Side-chain replacements in a minibinder against a Euzebya ferredoxin

The target was the 2Fe-2S ferredoxin from Euzebya, with the sequence: MSADDETLTARARKARVDSMQRHVLVCTAGDCPSGEAVATAMKHGVALAGARDRIGVLETLCTSICKGDGATVVVYPEGTWYGSVDVELAERIVAEHLLDGQEISDEVFLRNPLGDPPSR

The starting design was a minibinder of 66 residues: SSELERKVELVAREALRRARAEGIPGSLEDLRIHARDLLIRSNGEEDPERLVNFALRILRAAHRRR

Folding the sequences together gives this model.
Amino acid sequence: MSADDETLTARARKARVDSMQRHVLVCTAGDCPSGEAVATAMKHGVALAGARDRIGVLETLCTSICKGDGATVVVYPEGTWYGSVDVELAERIVAEHLLDGQEISDEVFLRNPLGDPPSR
Amino acid sequence: SSELERKVELVAREALRRARAEGIPGSLEDLRIHARDLLIRSNGEEDPERLVNFALRILRAAHRRR
């Protein structure tokens, strides 16, 4: 038996994917200069809150949405899209939306909550 | 770097003092980690009071959630 016999399930539990209640995707791809700073601020805010077991901050490839004036961020399961996100707004998203459950409505540009597929 | 660590301690201890005055629990080491990482990203130029306010906002929100 090799030391590499760890199951996918065991690895998934170490990554806490089986306890996540909310995911945040932040575009950090090449031409998005704010994305890395935003993702870092959000990860540190979640860690400070002791919420890493239920809120995951994931970096994603370019979504081709941003206009170069900030990062694009989406929160699931709500399907709440924030545009032009800088570090200050990222901090508000963590405290208000991710921790307190209150969207920052005037910063939202799209809502697309995931749910049942259409009946057809 | 010693100036960086002085700022880290300033932010962490001030955030903890204000949290305790509000009855909110906080960890000094977690606050140090938070402050250090944000100060490093800004080359030490980030306003300490903004960092304290961010930490307090997070700690308040975490305390309300049960």

All structures and effects described here were obtained by computation, and none was measured experimentally.

The first mutant carried I58H, in the third helix of the binder. The starting design could not be placed reliably on the target, so the partners of Ile58 were unknown. The replacement was computed to be unfavorable. The mutant had no dependable placement either, and no contact could explain the result.

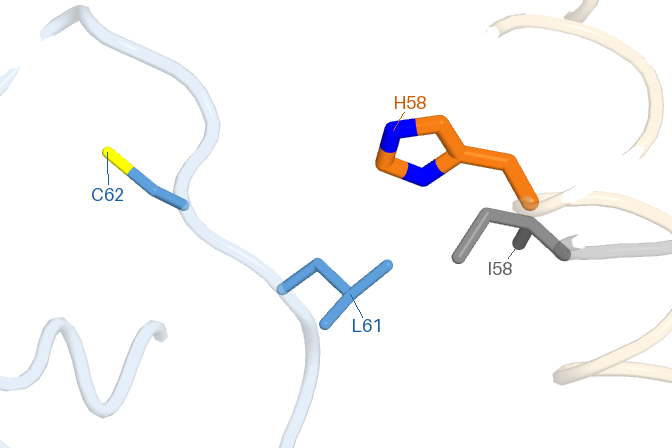
Close-up of I58H with the old binder laid onto the new pose, showing the old side chain in gray, the new one in orange and target Leu61 and Cys62 in blue. Throughout, dashed lines are the polar contacts of just the one model drawn; a bond that most other predictions lack is treated as absent in the text.

R50E reversed the charge of binder Arg50, another third-helix residue without assignable contacts. Its computed effect was neutral, and the starting design remained the running best. With the binding mode still undefined, this said little about the role of charge here.

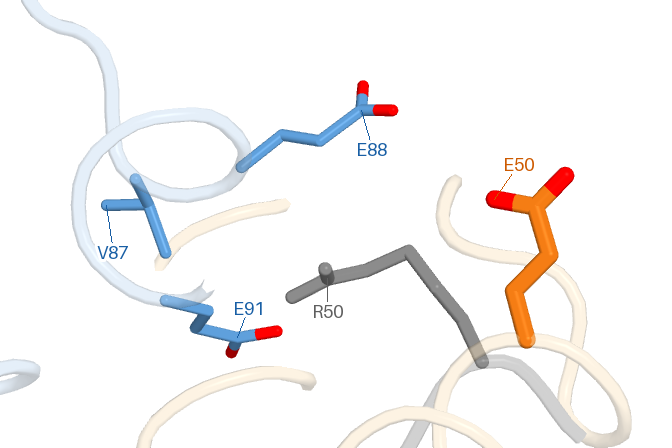
R50E beside target Val87, Glu88 and Glu91.

A61R put a long, charged side chain in place of Ala61, whose partners were likewise unknown. This third-helix replacement was computed to be unfavorable. Arginine may have been too bulky for the position, although the mutant's placement was too uncertain to confirm this.

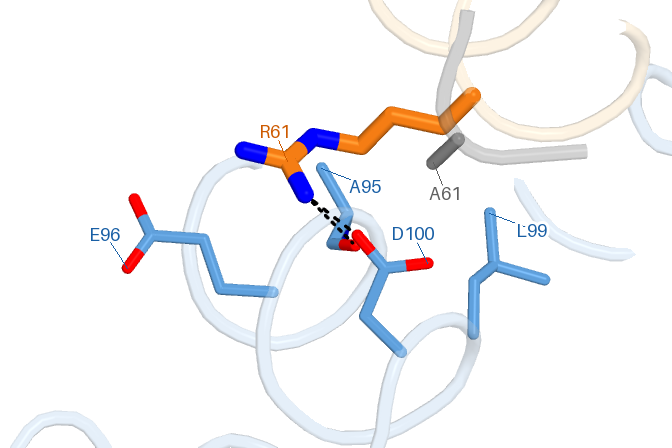
A61R with target Ala95, Glu96, Leu99 and Asp100.

G26V replaced a glycine in a binder loop, again with no contacts to compare against. The mutant was computed to be favorable and became the running best. The binder now had a defined place on the target, yet Val26 made no consistent contact with it. The benefit was probably indirect: valine allows fewer backbone conformations than glycine and may have steadied the arrangement of the helices.

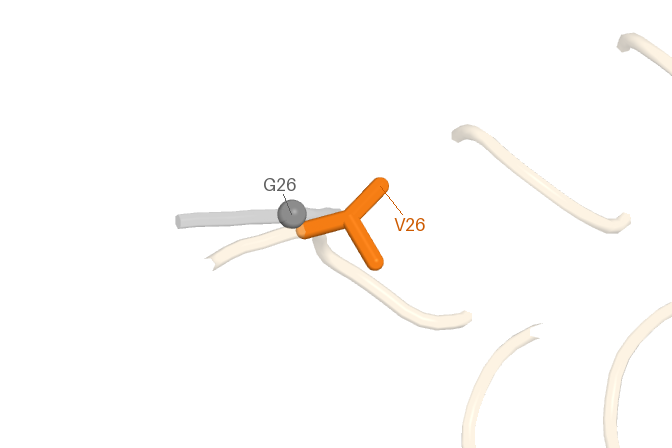
G26V, with no target residue near enough to be drawn.

On this background, A62W enlarged a third-helix alanine that rested against target Ala49. The computed effect was strongly unfavorable. The mutant could no longer be placed with confidence, which suggested that an indole ring did not fit where a methyl group had met the target.

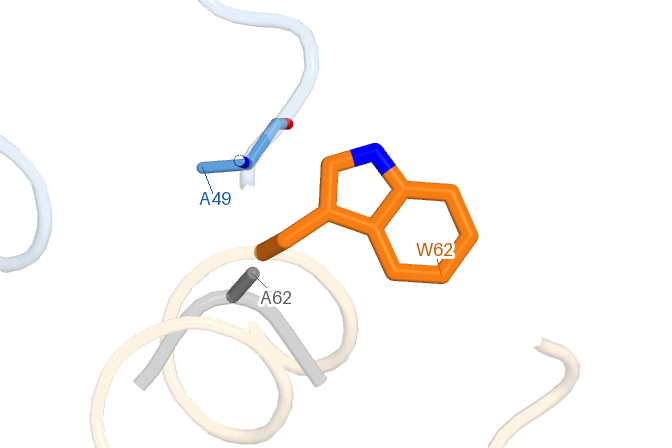
A62W next to target Ala49.

R57M replaced a third-helix arginine that lay against target Arg92 and Ala95, with its positive charge close to that of Arg92. It was computed to be favorable and was carried forward with G26V. Met57 kept both partners and added target Glu91, while binder Arg50 formed a salt bridge with target Glu88. Methionine probably relieved the charge repulsion while remaining long enough to cover this surface.

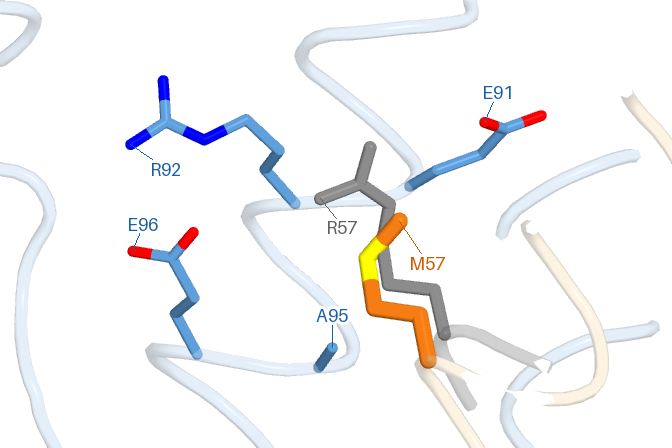
R57M among target Glu91, Arg92, Ala95 and Glu96.

A55F introduced an aromatic ring on the third helix, where Ala55 had only grazed target Leu48. Computed to be strongly favorable, it joined G26V and R57M in the running best. Phe55 packed against Leu48, and binder His34, in the second helix, gained a hydrogen bond to target His44 and contact with Ala47. In exchange, binder Arg41 lost its hydrogen bond to target Thr40, binder Arg50 its salt bridge with Glu88, and binder Phe54 its contact with target Ala41. Better burial of the nonpolar Leu48, together with the new His34 contacts, apparently outweighed these losses.

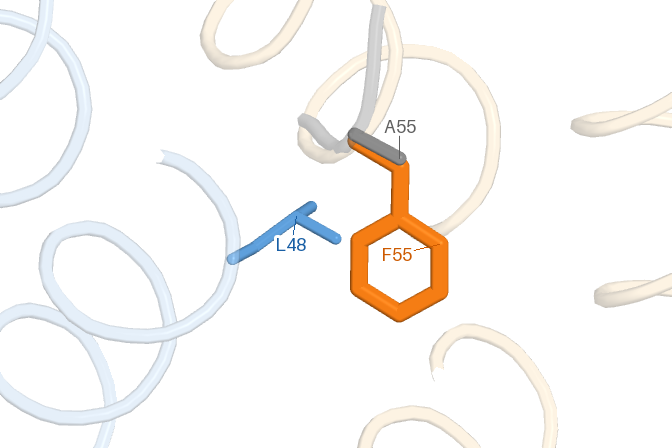
A55F beside target Leu48.

E45R reversed the charge of a binder loop residue that had no lasting contact with the target. The computed outcome was essentially unchanged, and the replacement was not kept. Arg45 found no steady partner either, so charge at this position seemed to matter little.

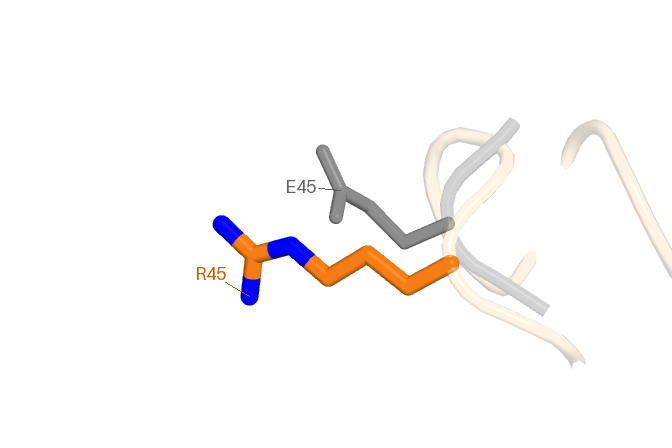
E45R, with no target residue within drawing distance.

I58L exchanged binder Ile58 for its isomer. In the running best, the isoleucine touched target Gly45, Leu48 and Ala49 on one helix and Val94, Ala95 and Leu99 on another. The exchange was computed to be strongly unfavorable. Leu58 lost Leu48, Ala49 and Leu99, and binder Phe54 parted from Gly45, although binder Leu31 picked up Leu48. Since the isomers are similarly hydrophobic, the site appeared to select for shape, with branching close to the backbone suiting it better.

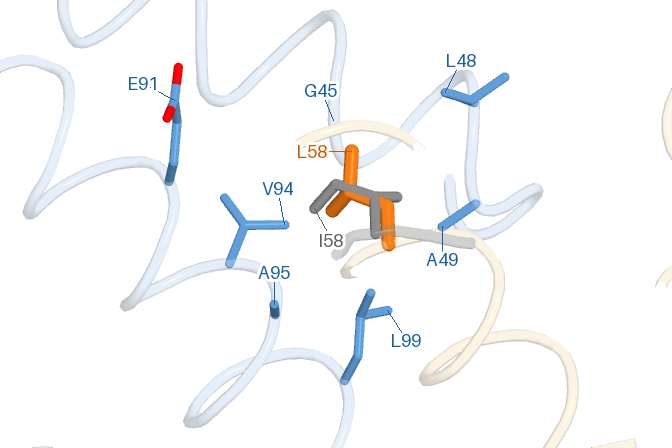
I58L with target Gly45, Leu48, Ala49, Glu91, Val94, Ala95 and Leu99.

I58T placed a smaller, polar residue where the same isoleucine spanned the two target helices. The computed effect was unfavorable, though less so than that of leucine. Thr58 held on to Gly45, Leu48 and Ala49 but no longer reached Val94, Ala95 or Leu99, and binder Arg50 came against target Glu88. Threonine branches at the same carbon as isoleucine, which may have preserved part of the fit, but it seemed too short to bridge the helices.

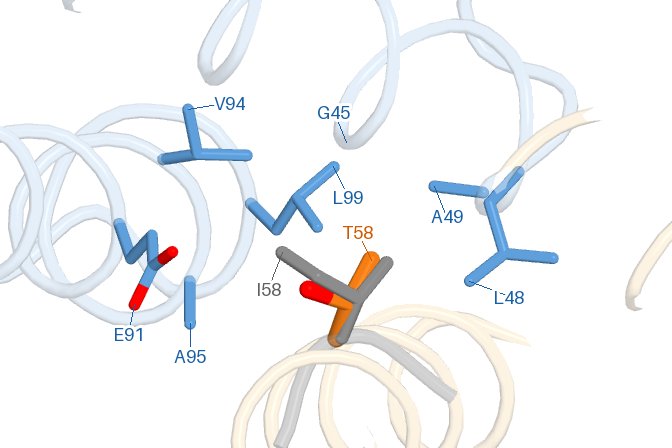
I58T with target Gly45, Leu48, Ala49, Glu91, Val94, Ala95 and Leu99.

F54H altered the third-helix phenylalanine that lay over target Gly45 and Glu91. This mutant was computed to be strongly unfavorable. His54 retained only Glu91. Glycine leaves a flat opening on a helix surface, and the smaller, more polar imidazole probably covered it less well than the phenyl ring.

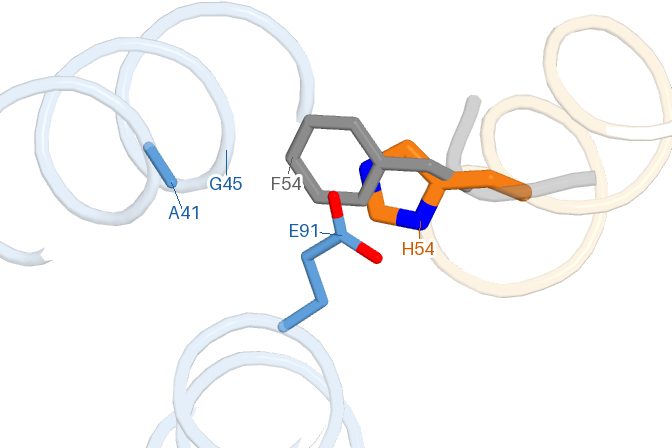
F54H near target Ala41, Gly45 and Glu91.

F54L substituted an aliphatic side chain for the same ring over Gly45 and Glu91. A strongly unfavorable effect was computed. Leu54 touched Glu91 alone, while binder Met57 lost Glu91 and binder Ile58 lost Val94 and Ala95. Hydrophobicity by itself thus seemed insufficient, and the ring may also have helped to seat its neighbors.

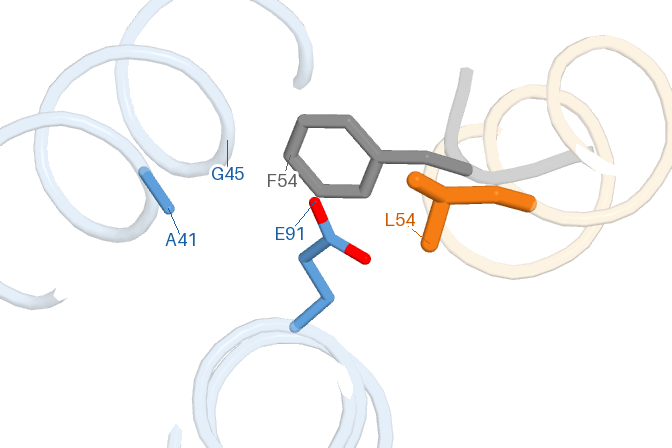
F54L near target Ala41, Gly45 and Glu91.

In the second helix of the binder, D37H replaced an aspartate that touched target His44 and was hydrogen-bonded to it. The change was computed to be neutral, so Asp37 stayed. His37 lay against His44 without the hydrogen bond, binder Leu38 gained target Thr40, and binder Arg50 gained Glu88. Either the bond contributed little or the added packing compensated for it.

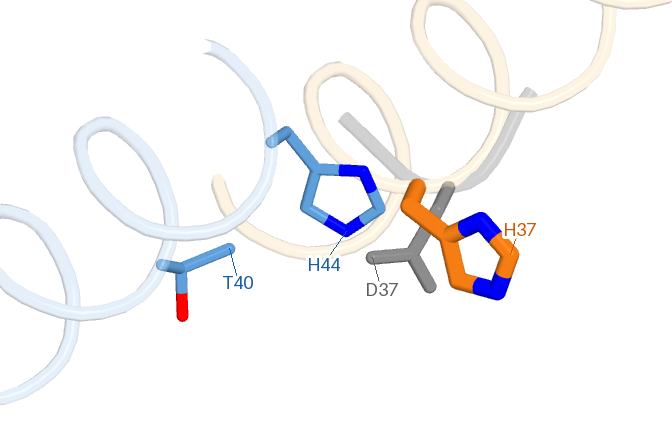
D37H with target Thr40 and His44.

F54A removed the binder ring that covered target Gly45 and Glu91. The truncation was computed to be unfavorable. Ala54 kept only Glu91, and binder Ile58 lost Leu48, Val94 and Ala95, while Arg50 gained contact with Glu88. Every replacement of Phe54 had given up Gly45, a plausible common cause, but the contacts did not explain why alanine cost less than histidine or leucine.

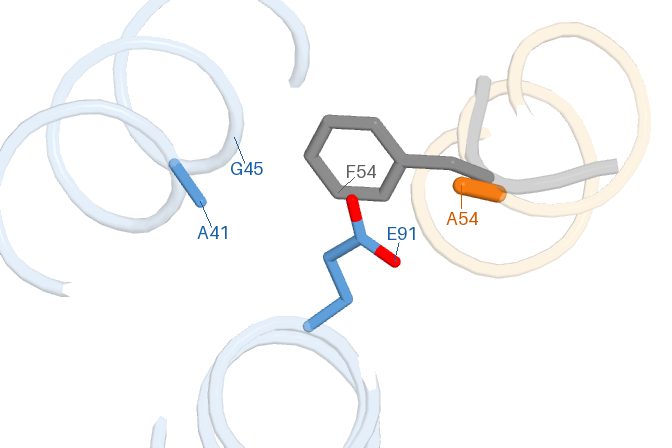
F54A near target Ala41, Gly45 and Glu91.

L59M changed a third-helix leucine that leaned on target Leu48. No appreciable difference was computed, and leucine was retained. Met59 made the same contact, suggesting that either nonpolar side chain could serve.

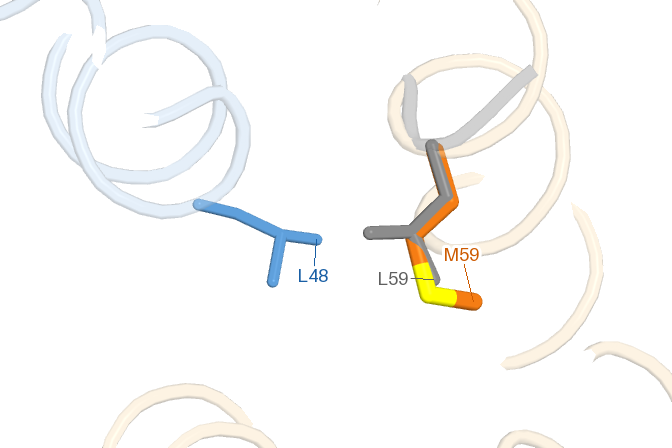
L59M beside target Leu48.

R50F replaced binder Arg50, which in the running best formed a salt bridge with target Glu91. It was computed to be strongly unfavorable. Phe50 only brushed Glu91, although binder Arg41 regained its hydrogen bond to Thr40. Loss of the charge pair was the likely cause. R50E had been neutral, but in a design with no settled binding mode, where there may have been no salt bridge to lose.

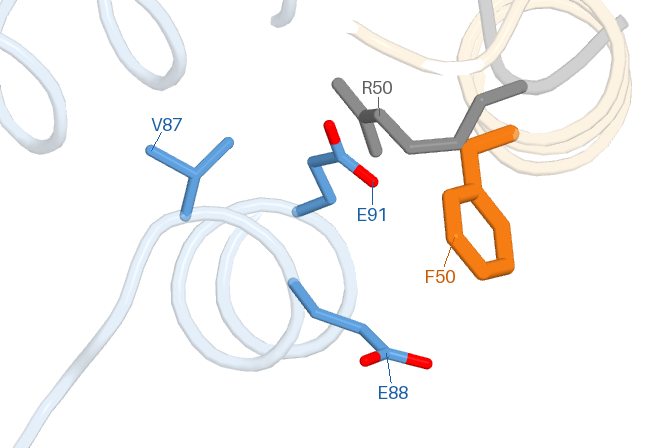
R50F beside target Val87, Glu88 and Glu91.

A61G removed the methyl group with which binder Ala61 touched target Ala95 and Leu99. The computed outcome was strongly unfavorable. Gly61 had no persistent target contact, and glycine may also have loosened the helix. Taken with A61R, this pointed to a preference for a small nonpolar side chain.

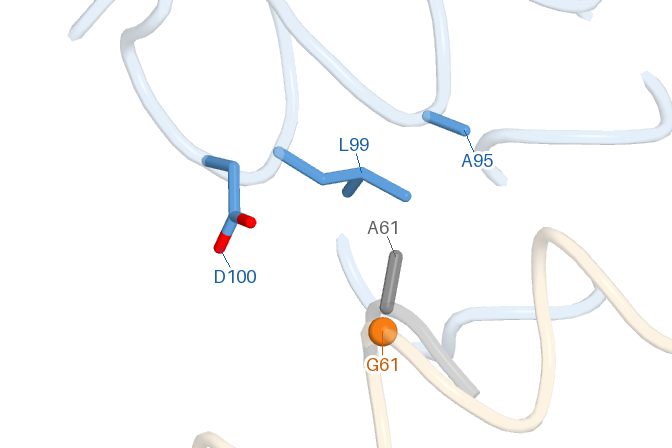
A61G with target Ala95, Leu99 and Asp100.

H34N replaced the second-helix histidine that was hydrogen-bonded to target His44 and lay against His44, Ala47 and Leu48. The mutant was computed to be unfavorable. Asn34 still touched His44 but lost the hydrogen bond and the other partners, while binder Leu31 came into contact with Leu48. The amide probably lacked the reach and surface of the ring.

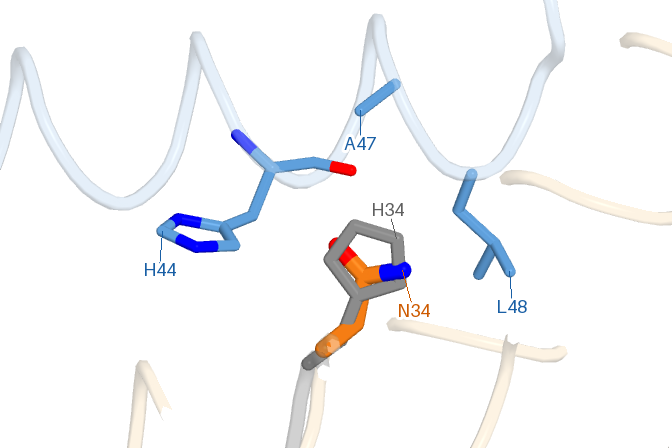
H34N with target His44, Ala47 and Leu48.

The best design overall combined G26V, R57M and A55F. It was computed to be far more favorable than the starting design, and its interface was predicted with confidence. Its sequence was: SSELERKVELVAREALRRARAEGIPVSLEDLRIHARDLLIRSNGEEDPERLVNFFLMILRAAHRRR

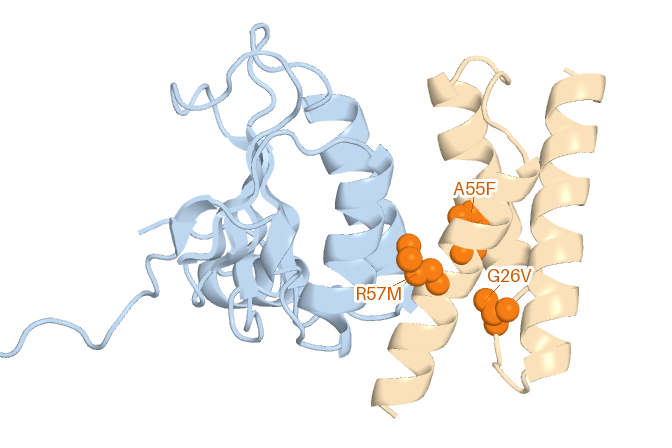
The whole final complex, with the target in pale blue, the binder in pale orange and the side chains that differ from the start as orange spheres.

Taken together, the predictions favored a binder that laid its third helix across two target helices with closely fitted nonpolar side chains. Isoleucine at binder position 58 bridged those helices, phenylalanine at 54 covered target Gly45, and phenylalanine at 55 covered target Leu48, assisted by leucine or methionine at 59. Position 57 was better served by an uncharged methionine beside target Arg92, and positions 61 and 62 by alanine. Around this core, the predictions favored histidine at 34 against target His44 and arginine at 50 opposite target Glu91, with valine preferred to glycine at loop position 26. Binder Arg64 formed a salt bridge with target Asp100 and binder Arg65 a hydrogen bond to the backbone of Leu99, but neither was varied. For predicted binding, the features to avoid were a positive charge next to target Arg92, bulky residues at binder positions 61 and 62, glycine at 61, loss of the phenyl ring at 54, and a polar or differently branched side chain at 58.